The target was the bacterial divalent-cation tolerance protein CutA.

Target sequence: MSDFNLIIVTAPDEEVAASIAKTIVEERLAGCVNIVKGIRSIYSWEGKTEDEPEVMMFIKTRKSLYKPLERRLIDLHPYSVPEVICLELKDGSEDYFKWLRDVTVDI

Starting nanobody, numbered sequentially along the chain: QVQLAESGGGLVQPGGSLRLSCSASGGTSRINYMGWYRQAPGKQRELVASIVNKRITTTNYADSVKGRFTISRDNVEKRVYLEMNNLKPEDTAVYYCNAYEERRGYWGQGTQVTVSS

The two are predicted to dock like this:
């Protein structure tokens, strides 16, 4: 496994997602955020099936930054129970990972 | 359960102004997100503006309305406004209020805004 994670977050609209993304990149908690508009989220909440339009965020950063990133995301996110899930990146291009390290805080 | 009620829609001439209001009632938890969306006939619903109230207040706008529309939330925290200035025929749509309590989204019934001579 590499030293890097992919974090998936959903948000209610694209401008909220962009605001969160700018904040975490400016704070060097993440190196890159991709925002995908036009997703449809179907999920169970309090005994009912919800069906809502949302956007998806793909966040790339160091493995070591997951916990502070998670805390910041929960602080910024409008939902009480935001979707913040983490996948370990098995591999990636060497130059891209070097860049990710260069643009994020160490430790 | 949160119930949303919109008001303030109507017919206005191009260049005119309207103020939409949405009140939220019911619910037992804090509402941190409120937003306005619109849907014109034959088009997909689109974001107009949203406001997030957590440790800080953040306002968000679609590019098509920046500088003309202002979203705000009064001190009661359960009412959101959309000030719409310099209205154009392209702004004609049904405007919907949206709010999230915890993880559940709620929608109002919509209010018609028509910009026509």
């Amino acid at each position: 496994m590499s030293d890097f994670n992919l974090i998936i977050v959903t948000a209610p609209d694209e401008e909220v997602a962009a605001s969160i993304a700018k904040t975490i990149v400016e704070e060097r908690l993440a190196g890159c955020v991709n925002i995908v508009k036009g997703i449809r989220s179907i999920y169970s909440w309090e005994g009912k099936t919800e069906d809502e339009p949302e956007v998806m965020m793909f966040i790339k950063t160091r493995k070591s930054l997951y916990k502070p990133l998670e805390r910041r995301l929960i602080d910024l996110h409008p939902y009480s129970v935001p979707e913040v899930i983490c996948l370990e990146l098995k591999d990636g291009s060497e130059d891209y990972f070097k860049w990710l390290r260069d643009v994020t805080v160490d430790i | 359960q949160v119930q949303l009620a919109e008001s303030g829609g109507g017919l206005v001439q191009p260049g005119g102004s309207l103020r939409l209001s949405c009140s939220a009632s019911g619910g037992t938890s804090r509402i941190n997100y409120m937003g306005w969306y619109r849907q014109a006939p034959g088009k997909q619903r689109e974001l107009v503006a949203s406001i997030v109230n957590k440790r800080i207040t953040t306002t968000n706008y679609a590019d098509s309305v920046k500088g003309r529309f202002t979203i705000s939330r009064d001190n009661v925290e359960k009412r959101v406004y959309l000030e719409m200035n310099n209205l154009k025929p392209e702004d004609t749509a049904v405007y919907y209020c949206n709010a999230y309590e915890e993880r559940r989204g709620y929608w109002g019934q919509g209010t018609q805004v028509t910009v026509s001579s």

All structures and changes in binding described here were computed predictions, and none was measured in the lab.

## Trial 1: Y33D

The mutation Y33D put an aspartate in the binder's CDR1, replacing a tyrosine that lay against target P12, D13, V16 and P78 and hydrogen-bonded to D13. It was worth noting because it severely impaired predicted binding, so the starting sequence remained the working design.

The mutant could not be placed reliably on the target. Losing the ring probably removed useful packing, and a negative charge near target D13 may have added repulsion.

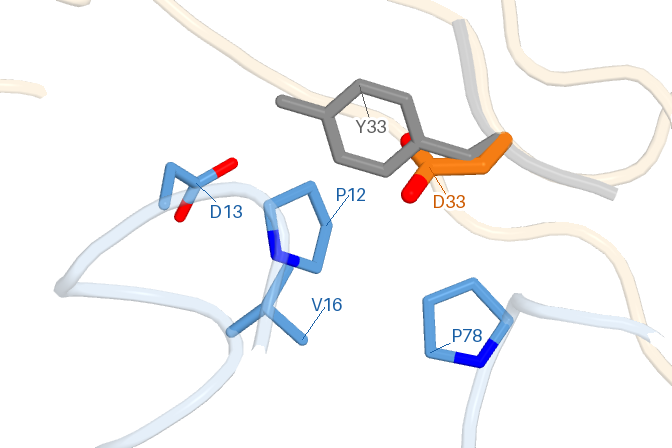
Y33D laid onto the earlier pose, with the old side chain in gray, the new one in orange and target P12, D13, V16 and P78 in blue. Each close-up shows one of several predicted models, with close polar atoms joined by dashes; a bond that most other predictions lack is treated as absent in the text.

## Trial 2: R103D

In CDR3, R103D reversed the charge of an arginine that packed against target Y43, W45 and Y79, formed a salt bridge with E54, and hydrogen-bonded to Y43 through both backbone and side chain. In the prediction, the mutant looked like a long step backward, and it was dropped.

No dependable binding mode emerged. Aspartate was probably too short to span the target's aromatic cluster, and its charge was ill suited to E54.

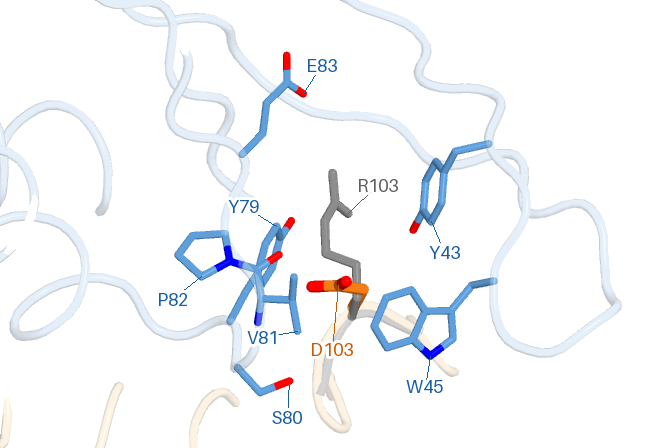
R103D overlaid on the earlier pose, near target Y43, W45, Y79 and E83.

## Trial 3: R103W

R103W substituted a large aromatic side chain for the arginine that lay against target Y43, W45 and Y79 and paired with E54. With this mutation, the target was expected to be held far more weakly, and the working design kept its arginine.

The mutant's position on the target was uncertain. Although tryptophan can pack well with other rings, it offered no positive charge, and its rigid bulk may not have fitted where a slender chain had.

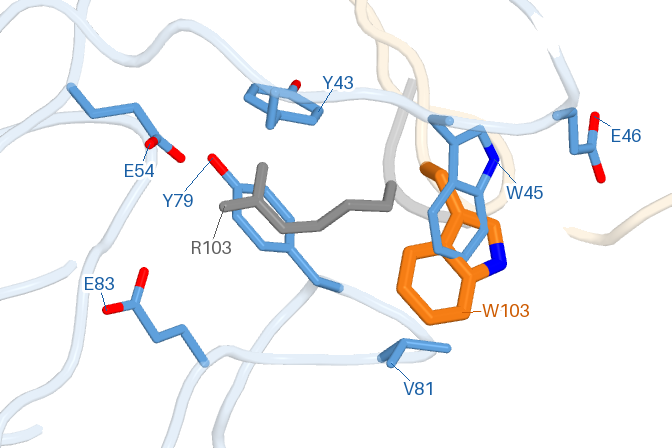
R103W superimposed on the earlier pose, among target Y43, W45, E54 and Y79.

## Trial 4: S29G

S29G removed the side chain of a CDR1 serine that had no consistent contact with the target. By computation, the mutation appeared to boost binding, and it entered the working design.

G29 made no lasting contact either, so the contacts did not explain the gain. Glycine's backbone freedom may have helped the loop settle, but that was only a conjecture.

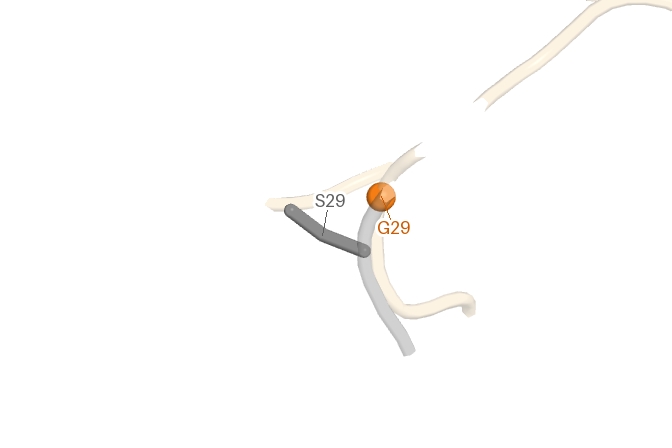
S29G in close-up, with no target residue near enough to be drawn.

## Trial 5: Y100K

Y100K placed a lysine in CDR3, where the tyrosine had rested against target P12 and Y79. The mutant was predicted to come out far behind the working design and was set aside.

It gave no trustworthy complex to inspect. Proline and tyrosine both make good partners for a flat ring, so a flexible, charged chain was probably a poor match for this patch.

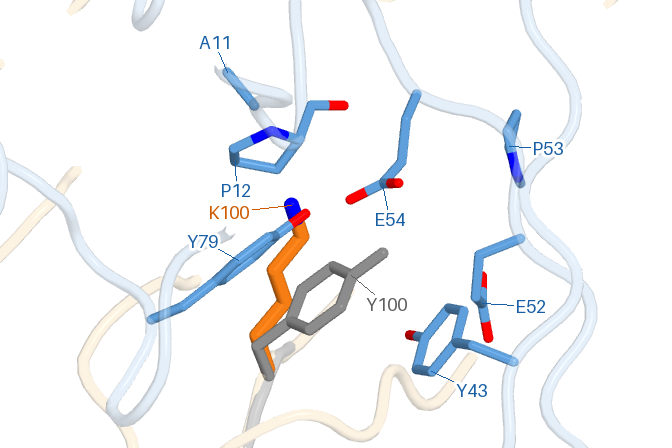
Y100K laid onto the earlier pose, with target P12, Y43, E54 and Y79 nearby.

## Trial 6: R103L

R103L exchanged the CDR3 arginine for leucine. In the working design, that arginine touched target Y43, W45 and Y79, paired with E54, and hydrogen-bonded to Y43 and the backbone of V81. Modelled recognition of the target deteriorated sharply, and the mutation was not kept.

No reliable placement was found. Leucine could supply a nonpolar surface, but apparently that did not make up for arginine's reach, charge and side-chain hydrogen bonds.

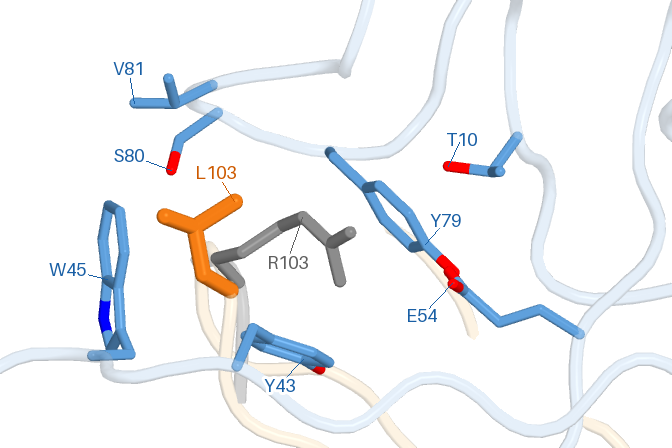
R103L overlaid on the earlier pose, beside target Y43, W45, E54, Y79 and V81.

## Trial 7: R103G

R103G deleted the binder side chain that had engaged target Y43, W45, E54, Y79 and V81. The mutation merited attention because it greatly weakened predicted binding, and arginine stayed.

The binding geometry was left unresolved. Since glycine added neither bulk nor an opposing charge, the result suggested that the arginine's own interactions mattered, although a looser CDR3 could also have contributed.

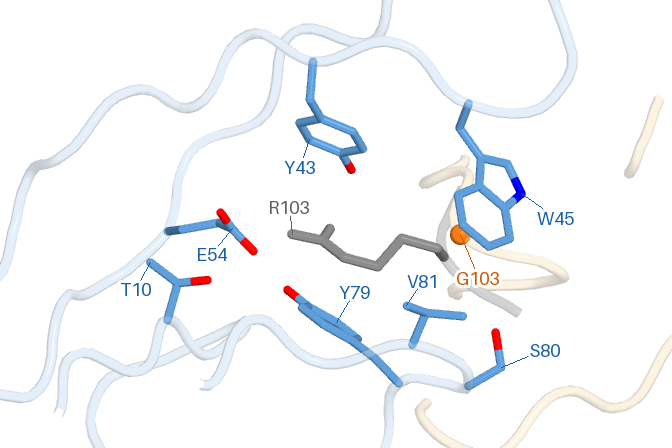
R103G superimposed on the earlier pose, facing target Y43, W45, E54, Y79 and V81.

## Trial 8: E102G

E102G removed a CDR3 glutamate side chain that touched target S80 and hydrogen-bonded to it. The backbones of the two residues also shared a hydrogen bond. The mutant looked like an improvement in the prediction, and E102G joined S29G in the working design.

G102 retained the backbone bond, and the binder shifted on the target. Its framework residue Y37 gained a hydrogen bond to target D13 and packing with D13 and E15. Meanwhile, binder N32 lost its contacts with target P78, and binder Y33 came away from target P12. Removing the side chain may have allowed a better seating while taking a negative charge away from an acidic surface.

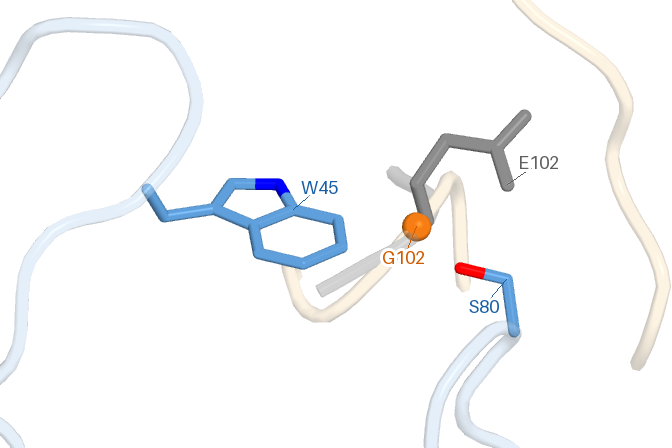
E102G shown with target W45 and S80.

## Trial 9: Y33I

Y33I introduced a branched aliphatic residue in place of the CDR1 tyrosine, which now packed only against target P78. The computed hold on the target became much weaker, so the working design was unchanged.

The mutant had no convincing docked arrangement. Hydrophobicity alone seemed insufficient here, perhaps because isoleucine lacked a flat face to lay against the proline.

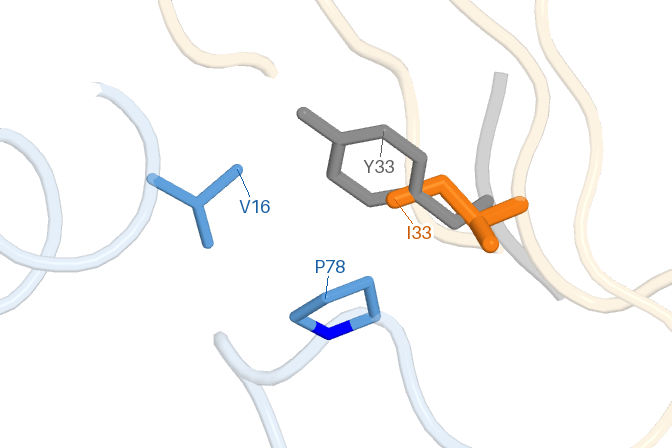
Y33I shown beside target V16 and P78.

## Trial 10: R103E

R103E put glutamate where the CDR3 arginine met target Y43, W45 and Y79 and formed its salt bridge with E54. According to the prediction, the mutation compromised binding badly, and it was discarded.

No new contacts could be assigned with confidence. Glutamate's extra length over aspartate brought no rescue, plausibly because either acid would repel target E54.

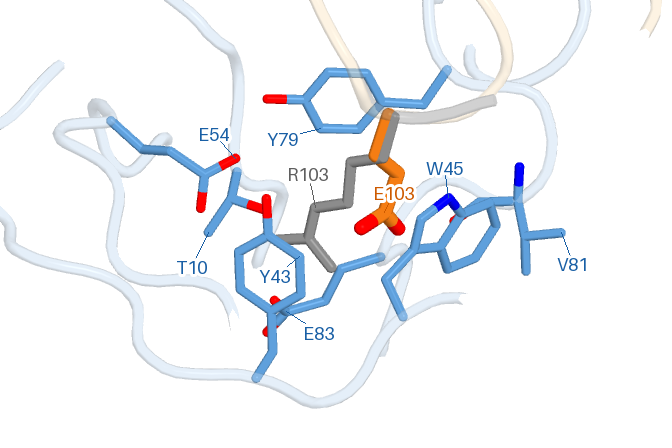
R103E laid onto the earlier pose, near target Y43, W45, E54, Y79 and E83.

## Trial 11: R103M

R103M offered a long, flexible, neutral side chain in place of the arginine contacting target Y43, W45, Y79 and E54. In predicted binding it finished well behind the working design, which was retained.

M103 only grazed target Y43, Y79 and V81, and the salt bridge was gone. The binder also moved: its Y37 lost target D13 and E15, while its N32 and Y33 regained target P78 and P12, respectively. This suggested that the arginine helped set the orientation of the whole nanobody.

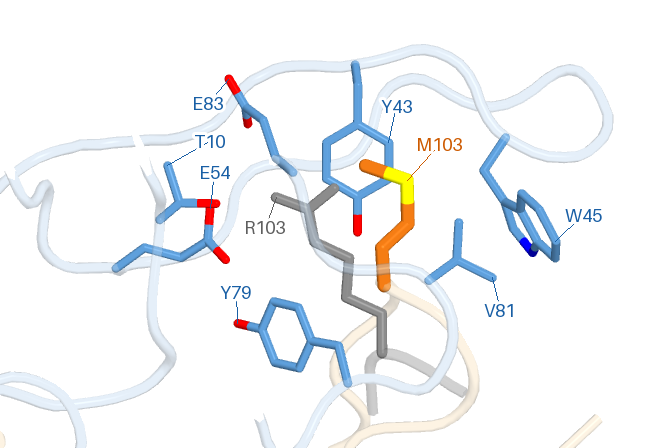
R103M among target Y43, W45, E54, Y79 and V81.

## Trial 12: Y33H

Y33H gave CDR1 a smaller, more polar ring where tyrosine had leaned on target P78. Recognition of the target was predicted to deteriorate, and the mutation was left out.

H33 still packed against P78, so no lost contact accounted for the decline. The penalty was milder than with aspartate or isoleucine, consistent with a ring being useful and its surface area mattering too.

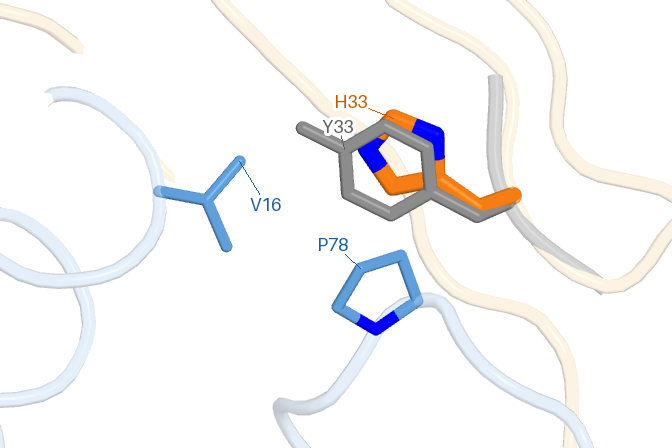
Y33H next to target V16 and P78.

## Trial 13: G102L

G102L added a bulky nonpolar side chain to the CDR3 glycine, whose only contact was a backbone hydrogen bond with target S80. It deserved a look because it impaired modelled binding, and glycine was kept.

L102 preserved that bond, added another from its backbone to S80, and packed against target W45. Binder R103 gained a salt bridge with target E83 but lost its packing with W45. Farther away, binder L47 picked up target V16, while binder Y37 and V52 lost packing with target E15 and L76, respectively. Leucine may have competed with the arginine for W45, disturbing more than it contributed.

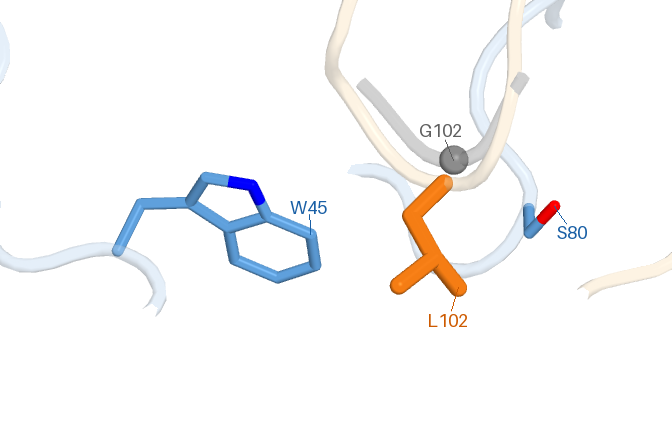
G102L alongside target W45 and S80.

## Trial 14: Y33V

Y33V replaced the CDR1 ring lying on target P78 with a small, branched side chain. The modelled mutant looked like a major step backward and went no further.

V33 still reached P78, but binder V52 lost its packing against target L76. As with isoleucine, a compact aliphatic group seemed unable to stand in for a broad ring.

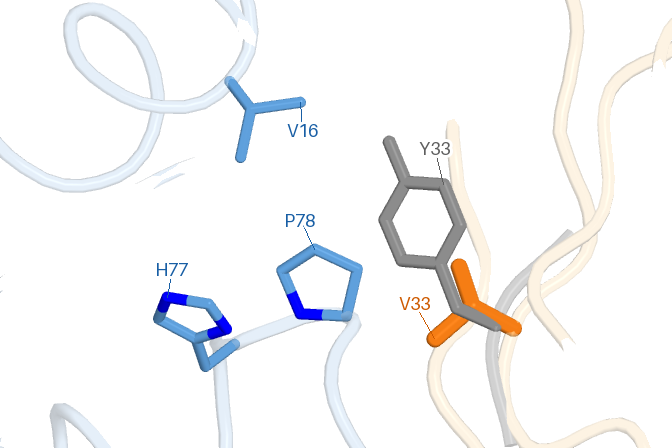
Y33V shown with target V16, H77 and P78.

## Trial 15: G102D

G102D placed a short acidic side chain on the CDR3 glycine that bonded to the backbone of target S80. With it, the binder was expected to hold the target far more loosely, so G102 remained.

D102 touched S80 and hydrogen-bonded to it, but lacked the bond between backbones and sat near the negative charge of target E46. The binder shifted, giving up the contacts of its Y37 with target D13 and E15, while its N32 returned to target P78 and its Y33 to target P12. Repulsion and the lost backbone bond probably explained why aspartate cost more than leucine.

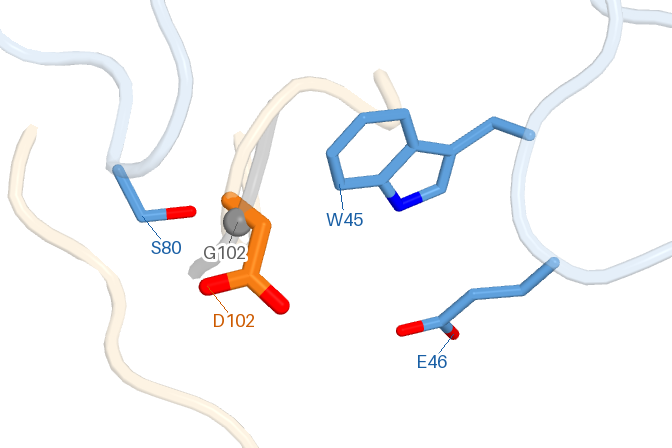
G102D beside target W45, E46 and S80.

## Trial 16: Y33W

Y33W enlarged the CDR1 aromatic side chain that packed against target P78. In the computation, the mutation appeared to strengthen binding, and it was added to S29G and E102G in the working design.

W33 covered both target V16 and P78. In the binder's CDR2, K54 and R55 gained packing with target D75 as I56 lost it, and T58 formed a hydrogen bond to target R72. The broader indole probably bridged the two nonpolar residues better, and the CDR2 adjustments may also have helped.

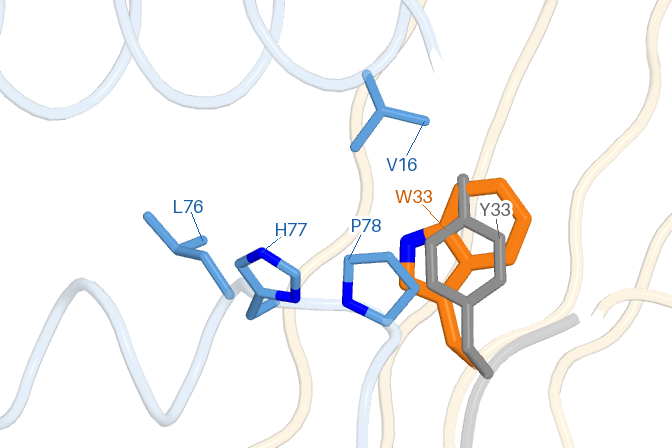
Y33W with target V16, L76, H77 and P78.

## Trial 17: R103L

R103L was made again, this time in a binder carrying G102 and W33. The arginine lay against target Y43, W45 and Y79, hydrogen-bonded to Y43 and paired with E54. The mutant was predicted to fall behind the working design and was not adopted.

L103 kept the aromatic packing but lost the hydrogen bond and salt bridge, which likely accounted for the cost. The setback was smaller than in trial 6, perhaps because the rest of the interface now gave more support.

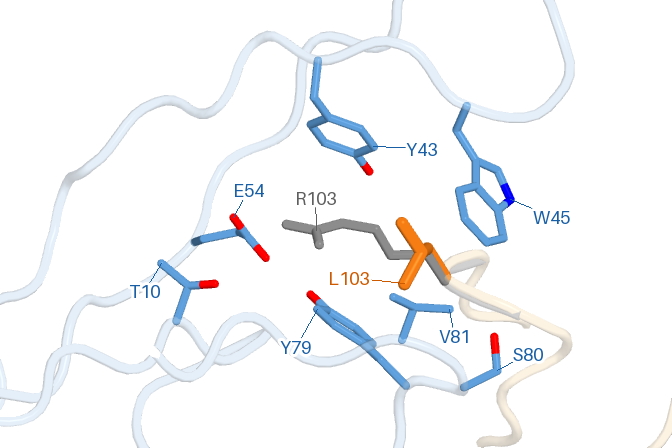
R103L surrounded by target Y43, W45, E54 and Y79.

## Trial 18: I56T

I56T made a CDR2 residue smaller and more polar, at a position where isoleucine only brushed target R72 and D75. Predicted recognition continued essentially unaltered, and the working design kept I56.

T56 made similarly faint contact, which suggested a tolerant position at the edge of the interface. Binder R55 lost its salt bridge with target D75 without an evident net penalty.

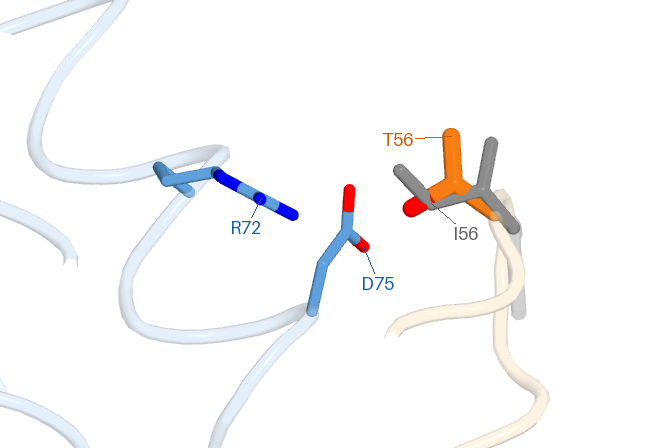
I56T near target R72 and D75.

## The final design and the target's preferences

The best design was the one from trial 16, combining S29G, Y33W and E102G. It was predicted to bind far better than the starting nanobody, and its interface was modelled with confidence.

Final sequence: QVQLAESGGGLVQPGGSLRLSCSASGGTGRINWMGWYRQAPGKQRELVASIVNKRITTTNYADSVKGRFTISRDNVEKRVYLEMNNLKPEDTAVYYCNAYEGRRGYWGQGTQVTVSS

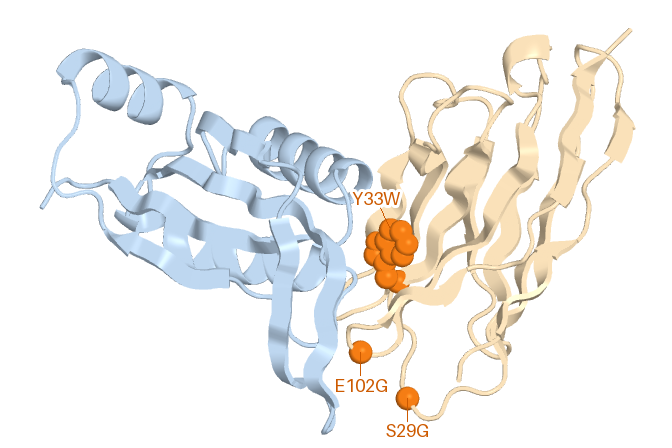
The whole final complex, with the target in pale blue, the binder in pale orange and the side chains that differ from the start as orange spheres.

The predictions favored arginine at binder position 103, where it combined packing against target Y43, W45 and Y79 with a salt bridge to E54. Every replacement tried was worse. At position 33 they favored a broad aromatic face over target V16 and P78, with tryptophan ahead of tyrosine and tyrosine ahead of histidine. Tyrosine also suited position 100, against target P12, P78 and Y79, although lysine was the only alternative tried. Glycine did best at 102, bonding to target S80 through the backbone alone, and it helped at 29 for reasons the contacts did not reveal.

Other modelled contacts were never probed by mutation. Binder Y37 and L47 covered target D13 and E15 between them, the CDR2 residues V52, K54, R55 and T58 lined the target helix around D75 and L76, and binder N60 hydrogen-bonded to target T23. Binder R104 formed salt bridges with target E46 and E50.

The changes to avoid were acids at 33, 102 or 103, branched aliphatic residues at 33, lysine at 100 and added bulk at 102. Overall, the predictions favored a binder that laid aromatic rings on the target's prolines and met its acidic residues with CDR3 arginines.